Changing a minibinder against a DUF806 family protein

The starting design is a helical minibinder of 90 residues, modelled with its second and fourth helices lying against the target, a DUF806 family protein from Limosilactobacillus gastricus.

Target sequence: MTPTAYIVGMLTDNAESLGIEESNICAFMIDDDLIDHGKPIVVVSENAAGSHDYGNNNILGTLRRIQIEFYYPRDFDGDMELIESRVKGLLHDNNIRCYSDAGHILAPDNLNITNTLHFNYMKYERN

Starting design: NHRRRKIEERFERSQEELREVLEEVKKSGDKILERVLEQFTKIPVEQARKISEERIEQMREFLREELKEFPHLQEEAEQFLKDVREISRQ

Co-folded model of the target and the binder:
């Protein structure tokens, strides 16, 4: 299972408790047909470095890296940090560690507030 | 531009063929693959033009890995990604 499929599945299974609309969870890019622009949009993708395979005495683990982009309406009245904290907590409970949090900025086109989180985990070949 | 329009029509056709892949995947019960494939079948041309080469390669690796259990569908998936790449070069 690719990192993107793994994380999308995890977020989808927990969407209600995270405070995220399930149809607003996207892979690779925003899907304008499915999303509700009035709610947080969550886009899961991979980092280029997440496909490294390192052999040593033991070929059992591959470091996987993913990113999660959040897009909020400019006038979003919910708690962005709470949503993101819940996502971090869910992933942490599954040994997926946040290693970068970009911080909230206004997107270049002034339509959304955005943040990007980066995570990594070890995938073991013989699960 | 006639060439640009032909590339766009080919992309739209490969999205239609990808919908056939989606219908077969629906039978498997793989909900995540189903959702991502449905997303891909609906990408507007304007959005496809903006997809980076790095992201296209991620999408290609995703389809190749997640369709491993459907080897007879791989050709349609590969053709779709080729057509995305052609659009993105415009």
């Amino acid at each position: 299972m690719t990192p993107t499929a793994y994380i999308v599945g995890m977020l989808t299974d927990n969407a209600e408790s995270l405070g995220i609309e399930e149809s607003n969870i996207c892979a690779f890019m925003i899907d304008d047909d499915l999303i509700d622009h009035g709610k947080p949009i969550v886009v899961v993708s991979e980092n280029a470095a997440g496909s490294h395979d390192y052999g040593n005495n033991n070929i059992l683990g591959t470091l996987r890296r993913i990113q999660i982009e959040f897009y909020y309406p400019r006038d979003f009245d919910g708690d962005m940090e709470l949503i993101e904290s819940r996502v971090k907590g869910l992933l942490h409970d599954n040994n997926i560690r946040c290693y970068s949090d970009a911080g909230h900025i206004l997107a270049p086109d002034n339509l959304n507030i955005t943040n990007t989180l980066h995570f990594n985990y070890m995938k073991y070949e013989r699960n | 531009n006639h060439r640009r329009r032909k590339i766009e029509e080919r992309f739209e056709r490969s999205q239609e063929e990808l919908r056939e892949v989606l219908e077969e995947v629906k039978k498997s019960g793989d909900k995540i693959l189903e959702r991502v494939l449905e997303q891909f079948t609906k990408i507007p041309v304007e959005q496809a033009r903006k997809i980076s080469e790095e992201r296209i390669e991620q999408m290609r690796e995703f389809l190749r890995e997640e369709l491993k259990e459907f080897p007879h569908l791989q050709e349609e998936a590969e053709q779709f990604l080729k057509d995305v790449r052609e659009i993105s070069r415009q």

The binder's second helix runs from target Ala5, Val8 and Thr12 along the strand holding Ile25 and Ala27. Its fourth helix reaches target Met1, Thr2 and Glu46, and both meet the target loop at Phe28 and Met29.

All structures here are computed, and every effect comes from comparing predicted interfaces, not from measurement. Each mutant is built on the current lead, the best design so far, and judged against it.

Binder Phe62 rests on target Thr2, Ala5 and Phe28. What is the expected consequence for binding of Phe62 to Trp?

Prediction: Reduced binding. The mutant cannot be placed reliably on the target. Tryptophan is still aromatic, but its larger ring may not fit between these residues.

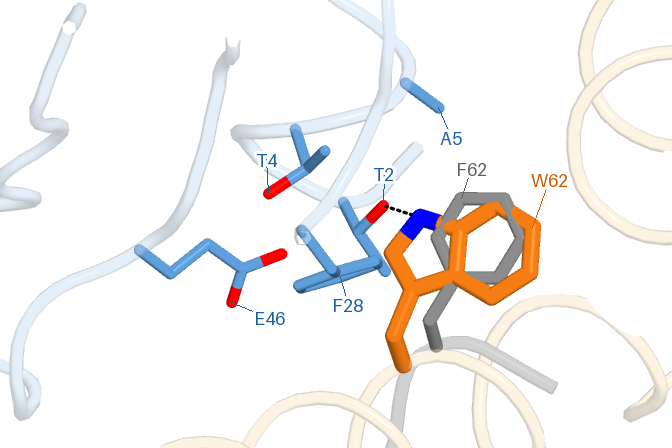
Phe62 to Trp near target Thr2, Ala5 and Phe28, with the old side chain gray, the new one orange and target residues blue. The close-ups each come from a single predicted structure, whose polar contacts are dashed; the text counts only contacts that most of the models share.

Binder Phe40 touches target Phe28, while Gln58 touches Phe28 and Glu46 and hydrogen bonds to the Glu46 backbone. Tighter or looser binding after Phe40 to Val with Gln58 to Asp?

Prediction: Much looser, with no dependable model of the complex. Both side chains shorten and may fall short of their partners, but their effects cannot be separated.

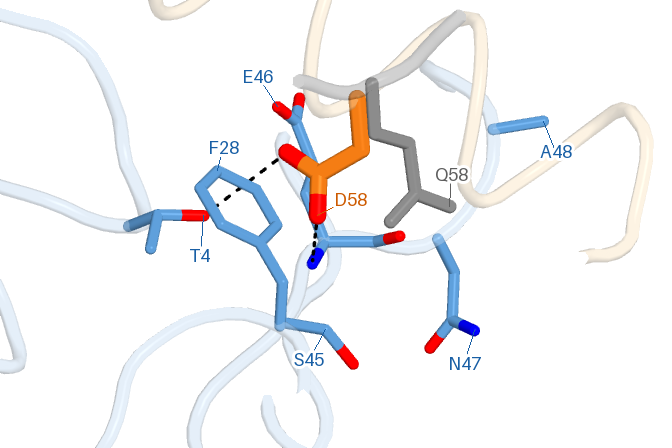
Gln58 to Asp beside target Phe28, Ser45, Glu46 and Asn47.

Binder Met59 lies against target Phe28 and Met29. What would you expect Met59 to Ser to do to binding strength, if anything?

Prediction: Probably weaken it. The binding position becomes uncertain. A small, polar serine presumably cannot replace methionine's fit against these hydrophobic residues.

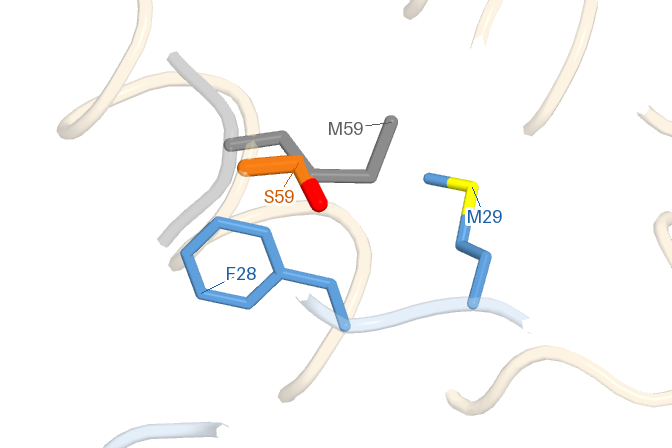
Met59 to Ser with target Phe28 and Met29.

Binder Phe40 meets target Phe28, one aromatic residue against another. How should Phe40 to Ala, on its own, affect binding?

Prediction: Greatly reduced binding, without a trustworthy arrangement of the chains. Alanine likely leaves a gap where the ring was. Losing that ring could also account for the earlier Val40 mutant, whatever Asp58 contributed.

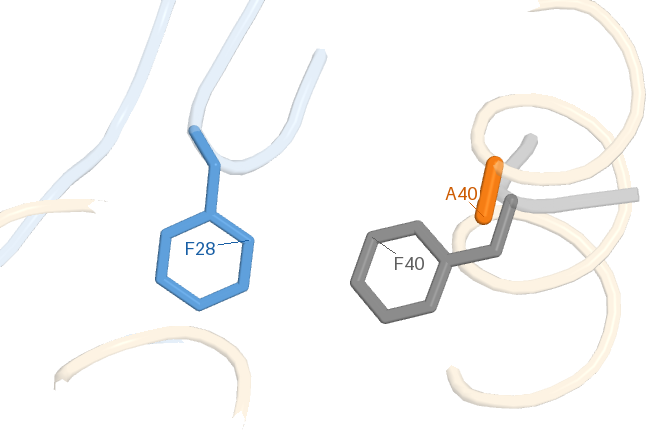
Phe40 to Ala next to target Phe28.

Binder Ile32 sits on Ala5, Val8 and Gly9 of a target helix. Is binding modelled as tighter or looser after Ile32 to Thr?

Prediction: Tighter, and this mutant becomes the current lead. Thr32 keeps Ala5 and Val8 but leaves Gly9. Elsewhere, binder Lys42 reaches target Leu34 and Glu65 engages Met1, while Phe62 and Glu66 lose contacts with Thr2. The smaller, still branched side chain may let the binder settle slightly differently.

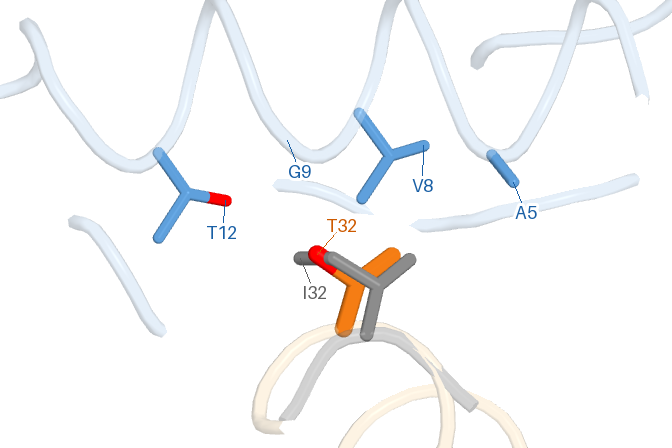
Ile32 to Thr against target Ala5, Val8, Gly9 and Thr12.

Binder Glu65 now touches target Met1 and Thr2 and hydrogen bonds to the Met1 backbone. What might Glu65 to Lys do to binding?

Prediction: Probably weaken it sharply. No convincing complex forms in the model. Lysine cannot accept a hydrogen bond as glutamate does, and its positive charge may be unwelcome near the target's amino terminus.

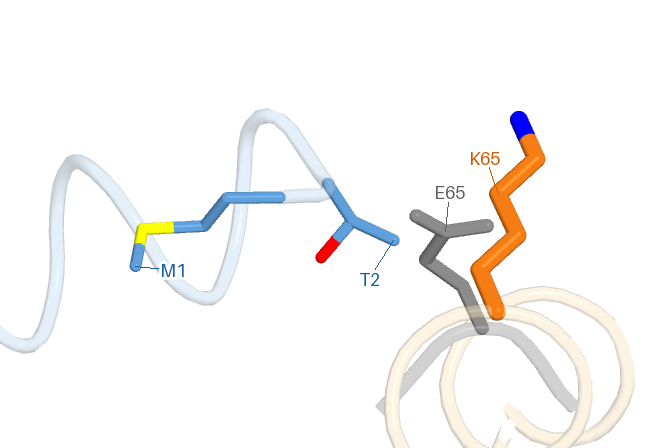
Glu65 to Lys beside target Met1 and Thr2.

Binder Met59 still contacts target Phe28 and Met29. What binding consequence would you expect from Met59 to Leu?

Prediction: Greatly reduced binding, with the binder's placement in doubt. Leucine is hydrophobic and similar in size, so oiliness alone seems insufficient. Taken with serine, this suggests the site needs methionine's slender, flexible shape.

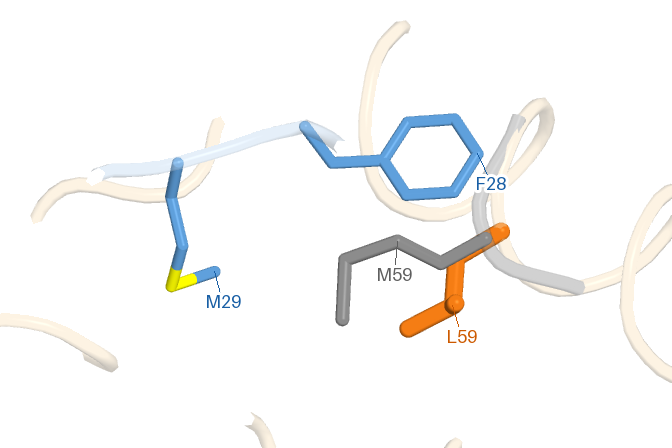
Met59 to Leu with target Phe28 and Met29.

Binder Gln39 touches target Cys26, Asp31 and Leu34 and hydrogen bonds to the Ala27 backbone, while Ile43 leans on Met29. Tighter or looser after Gln39 to Tyr with Ile43 to Leu?

Prediction: Far looser. The model offers no reliable docking. Tyrosine may be too bulky to reproduce the backbone bond, and leucine may sit differently on Met29, but either change could be responsible.

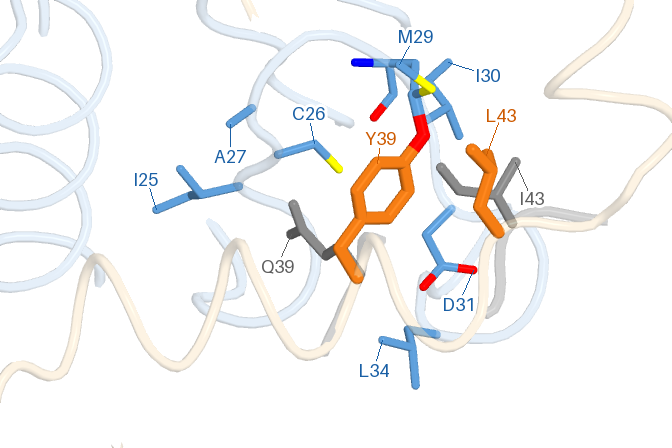
Gln39 to Tyr and Ile43 to Leu near target Cys26, Ala27, Met29, Asp31 and Leu34.

Binder Glu54 only grazes target Ala48. What would you expect Glu54 to Lys to do to binding, if anything?

Prediction: Probably weaken it, and the modelled complex is no longer dependable. So faint a contact does not explain this. The charge reversal might disturb the binder's own helix.

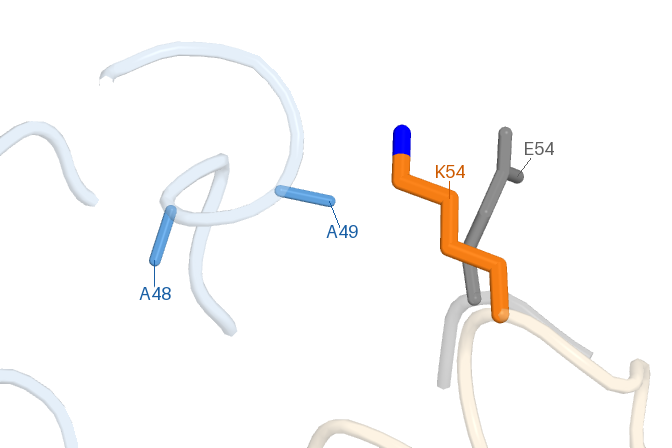
Glu54 to Lys near target Ala48 and Ala49.

Binder Met59 has target Phe28 and Met29 as its partners. How is Met59 to Arg expected to affect binding?

Prediction: Greatly reduced binding, with no credible placement. Arginine is long and flexible but would bring a charge into a hydrophobic patch. Methionine seems to offer a combination of shape and nonpolar character that serine, leucine and arginine all lack.

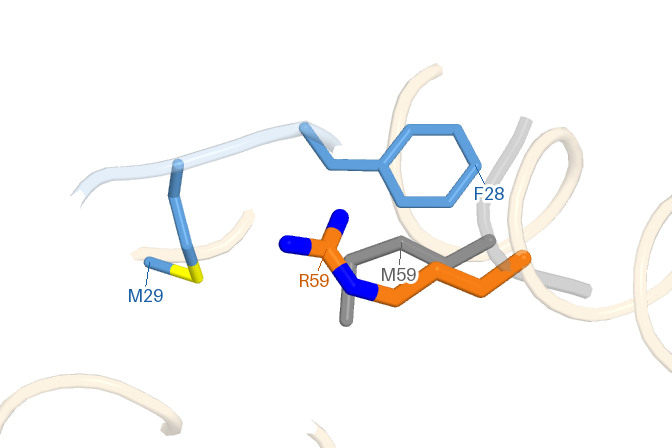
Met59 to Arg with target Phe28 and Met29.

Binder Arg35 touches target Thr12 and hydrogen bonds to it and to the Ile25 backbone, whereas Ser88 has no lasting target contact. Tighter or looser after Arg35 to His with Ser88 to Ala?

Prediction: Much tighter, making this the current lead. His35 keeps the Ile25 bond and rests on Thr12 and Glu22, without the hydrogen bond to Thr12. Ala88 stays clear of the target. Binder Thr32 regains Gly9, and Gln47 trades the Ile30 backbone for Asp32. The compact ring may fit more snugly, and alanine may steady its helix, but neither change is tested alone.

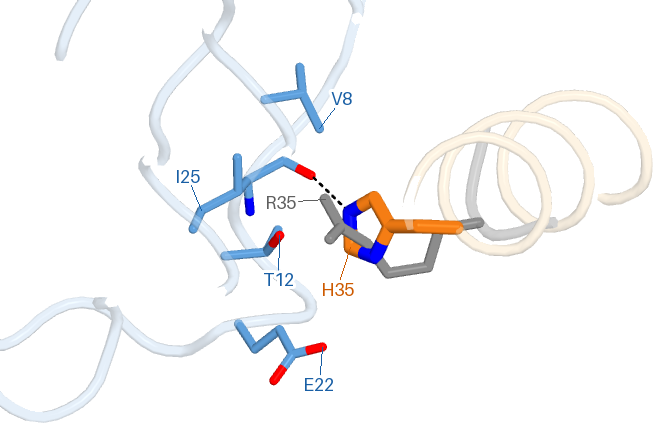
Arg35 to His among target Val8, Thr12, Glu22 and Ile25.

Binder Gln58 lies against target Phe28 and Glu46 and hydrogen bonds to the Glu46 backbone. What would you expect of Gln58 to Glu?

Prediction: Probably no real change in binding, so the current lead stays. Glu58 keeps those contacts and adds a bond to the Asn47 backbone. Matching glutamine's length may be what counts, which would also fit the earlier mutant carrying the shorter Asp58, though that included Val40.

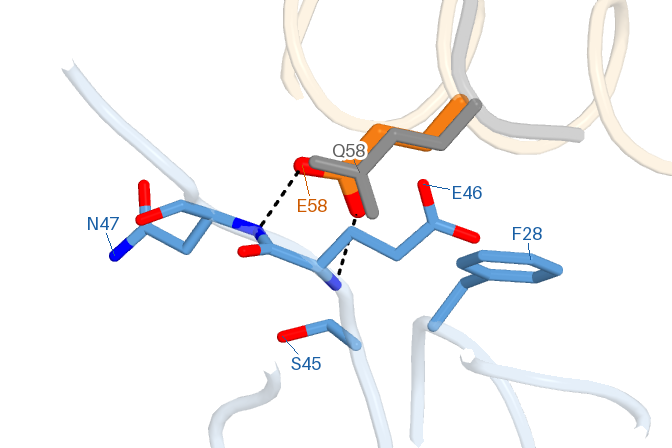
Gln58 to Glu beside target Phe28, Ser45, Glu46 and Asn47.

Binder Glu17 has no regular target contact, and Gln47 touches and hydrogen bonds to target Asp32. What follows for binding from Glu17 to Phe with Gln47 to Lys?

Prediction: Reduced binding. Phe17 remains off the interface, while Lys47 forms a salt bridge with Asp32 and touches Met29. Binder Lys42 gains target Asp33, but Glu65 and Glu66 let go of Met1. That loss may outweigh the new charge pair, although it cannot be pinned on either change.

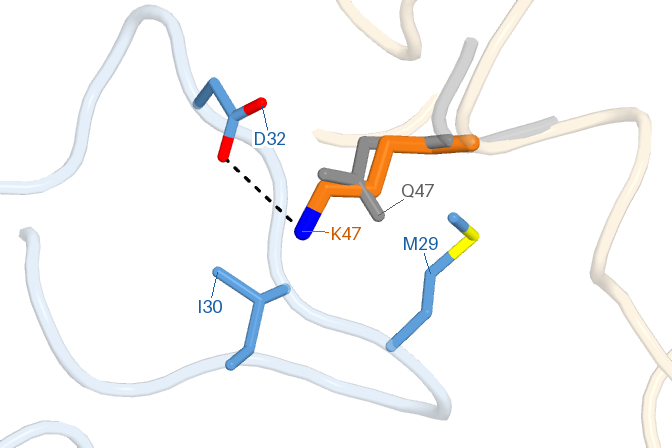
Gln47 to Lys near target Met29, Ile30 and Asp32.

In the current lead, Met59 touches target Phe28, and Phe62 touches Ala5 and Phe28. Tighter or looser after Met59 to Leu with Phe62 to Val?

Prediction: Much looser, and the binder's position is unresolved. Leu59 was already very damaging in an earlier lead, so this says little about Val62, although valine would probably leave empty space beside Phe28.

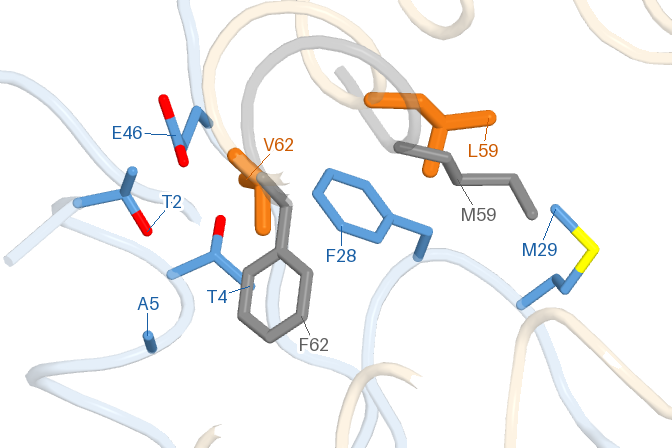
Met59 to Leu and Phe62 to Val near target Thr2, Ala5, Phe28 and Met29.

Binder Arg55 lies on target Phe28 and Ser45, hydrogen bonds to Ser45 and the Phe28 backbone, and forms a salt bridge with Glu69. What might Arg55 to Met do to binding?

Prediction: Probably next to nothing, and the change is not kept. Met55 loses the polar links but still covers Phe28 and Ser45. The long side chain's packing seems to matter more than its charge.

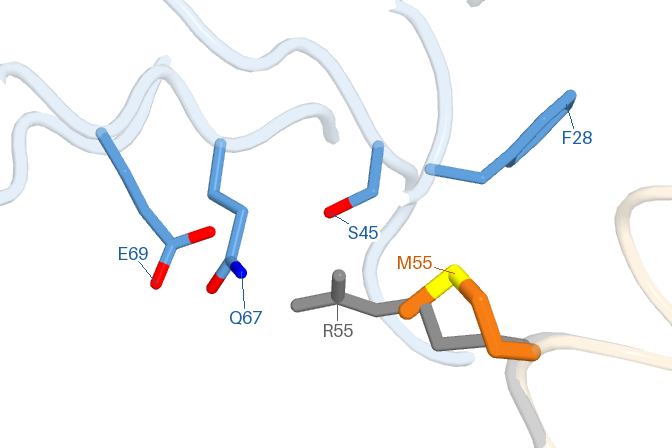
Arg55 to Met among target Phe28, Ser45, Gln67 and Glu69.

Binder Val45, in the third helix, makes no consistent contact with the target. What is the expected binding consequence of Val45 to Pro?

Prediction: Enhanced binding, and the mutant becomes the current lead. Pro45 does not engage the target either, so contacts cannot explain the gain. Proline often suits the start of a helix and may stiffen the stretch between binder Ile43 and Gln47.

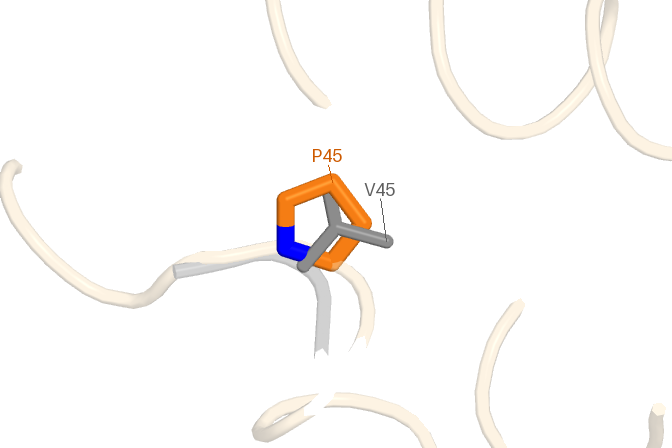
Val45 to Pro, with no target residue close enough to be drawn.

This last lead is the best design overall, carrying Ile32 to Thr, Arg35 to His, Val45 to Pro and Ser88 to Ala. Its interface is modelled with confidence, and it is predicted to bind far better than the starting design.

Final design: NHRRRKIEERFERSQEELREVLEEVKKSGDKTLEHVLEQFTKIPPEQARKISEERIEQMREFLREELKEFPHLQEEAEQFLKDVREIARQ

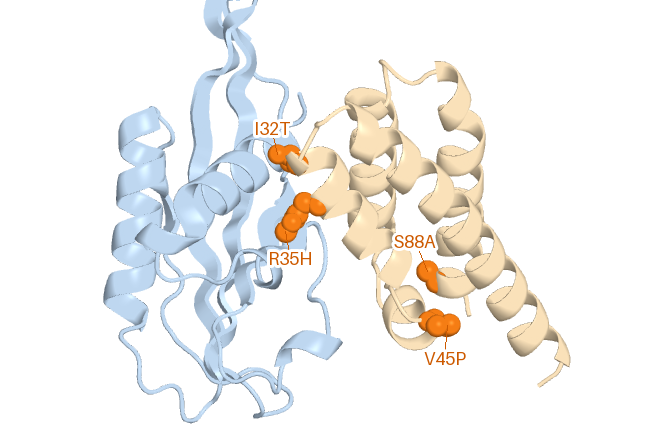
The final complex, with the target pale blue, the binder pale orange and side chains that differ from the start as orange spheres.

What does this target want from a binder? The predictions favor a closely fitted hydrophobic cover over target Phe28 and Met29, with phenylalanine at binder positions 40 and 62 and methionine at 59, flanked by Ile43 and Ile51. Around it, they favor polar groups that reach the target backbone: His35 to Ile25, Gln39 to Ala27, glutamine or glutamate at 58 to Glu46, and Glu65 and Glu66 to Met1 and Thr2. Binder position 32 suits a small threonine, and 55 accepts a long arginine or methionine. Away from the target, Pro45 is favored, while the support for His35 and Ala88 applies only to the pair.

The predictions argue against shrinking Phe40, enlarging Phe62, replacing Met59 even with leucine, and putting lysine at 54 or 65. An extra salt bridge or hydrogen bond does not by itself promise tighter predicted binding.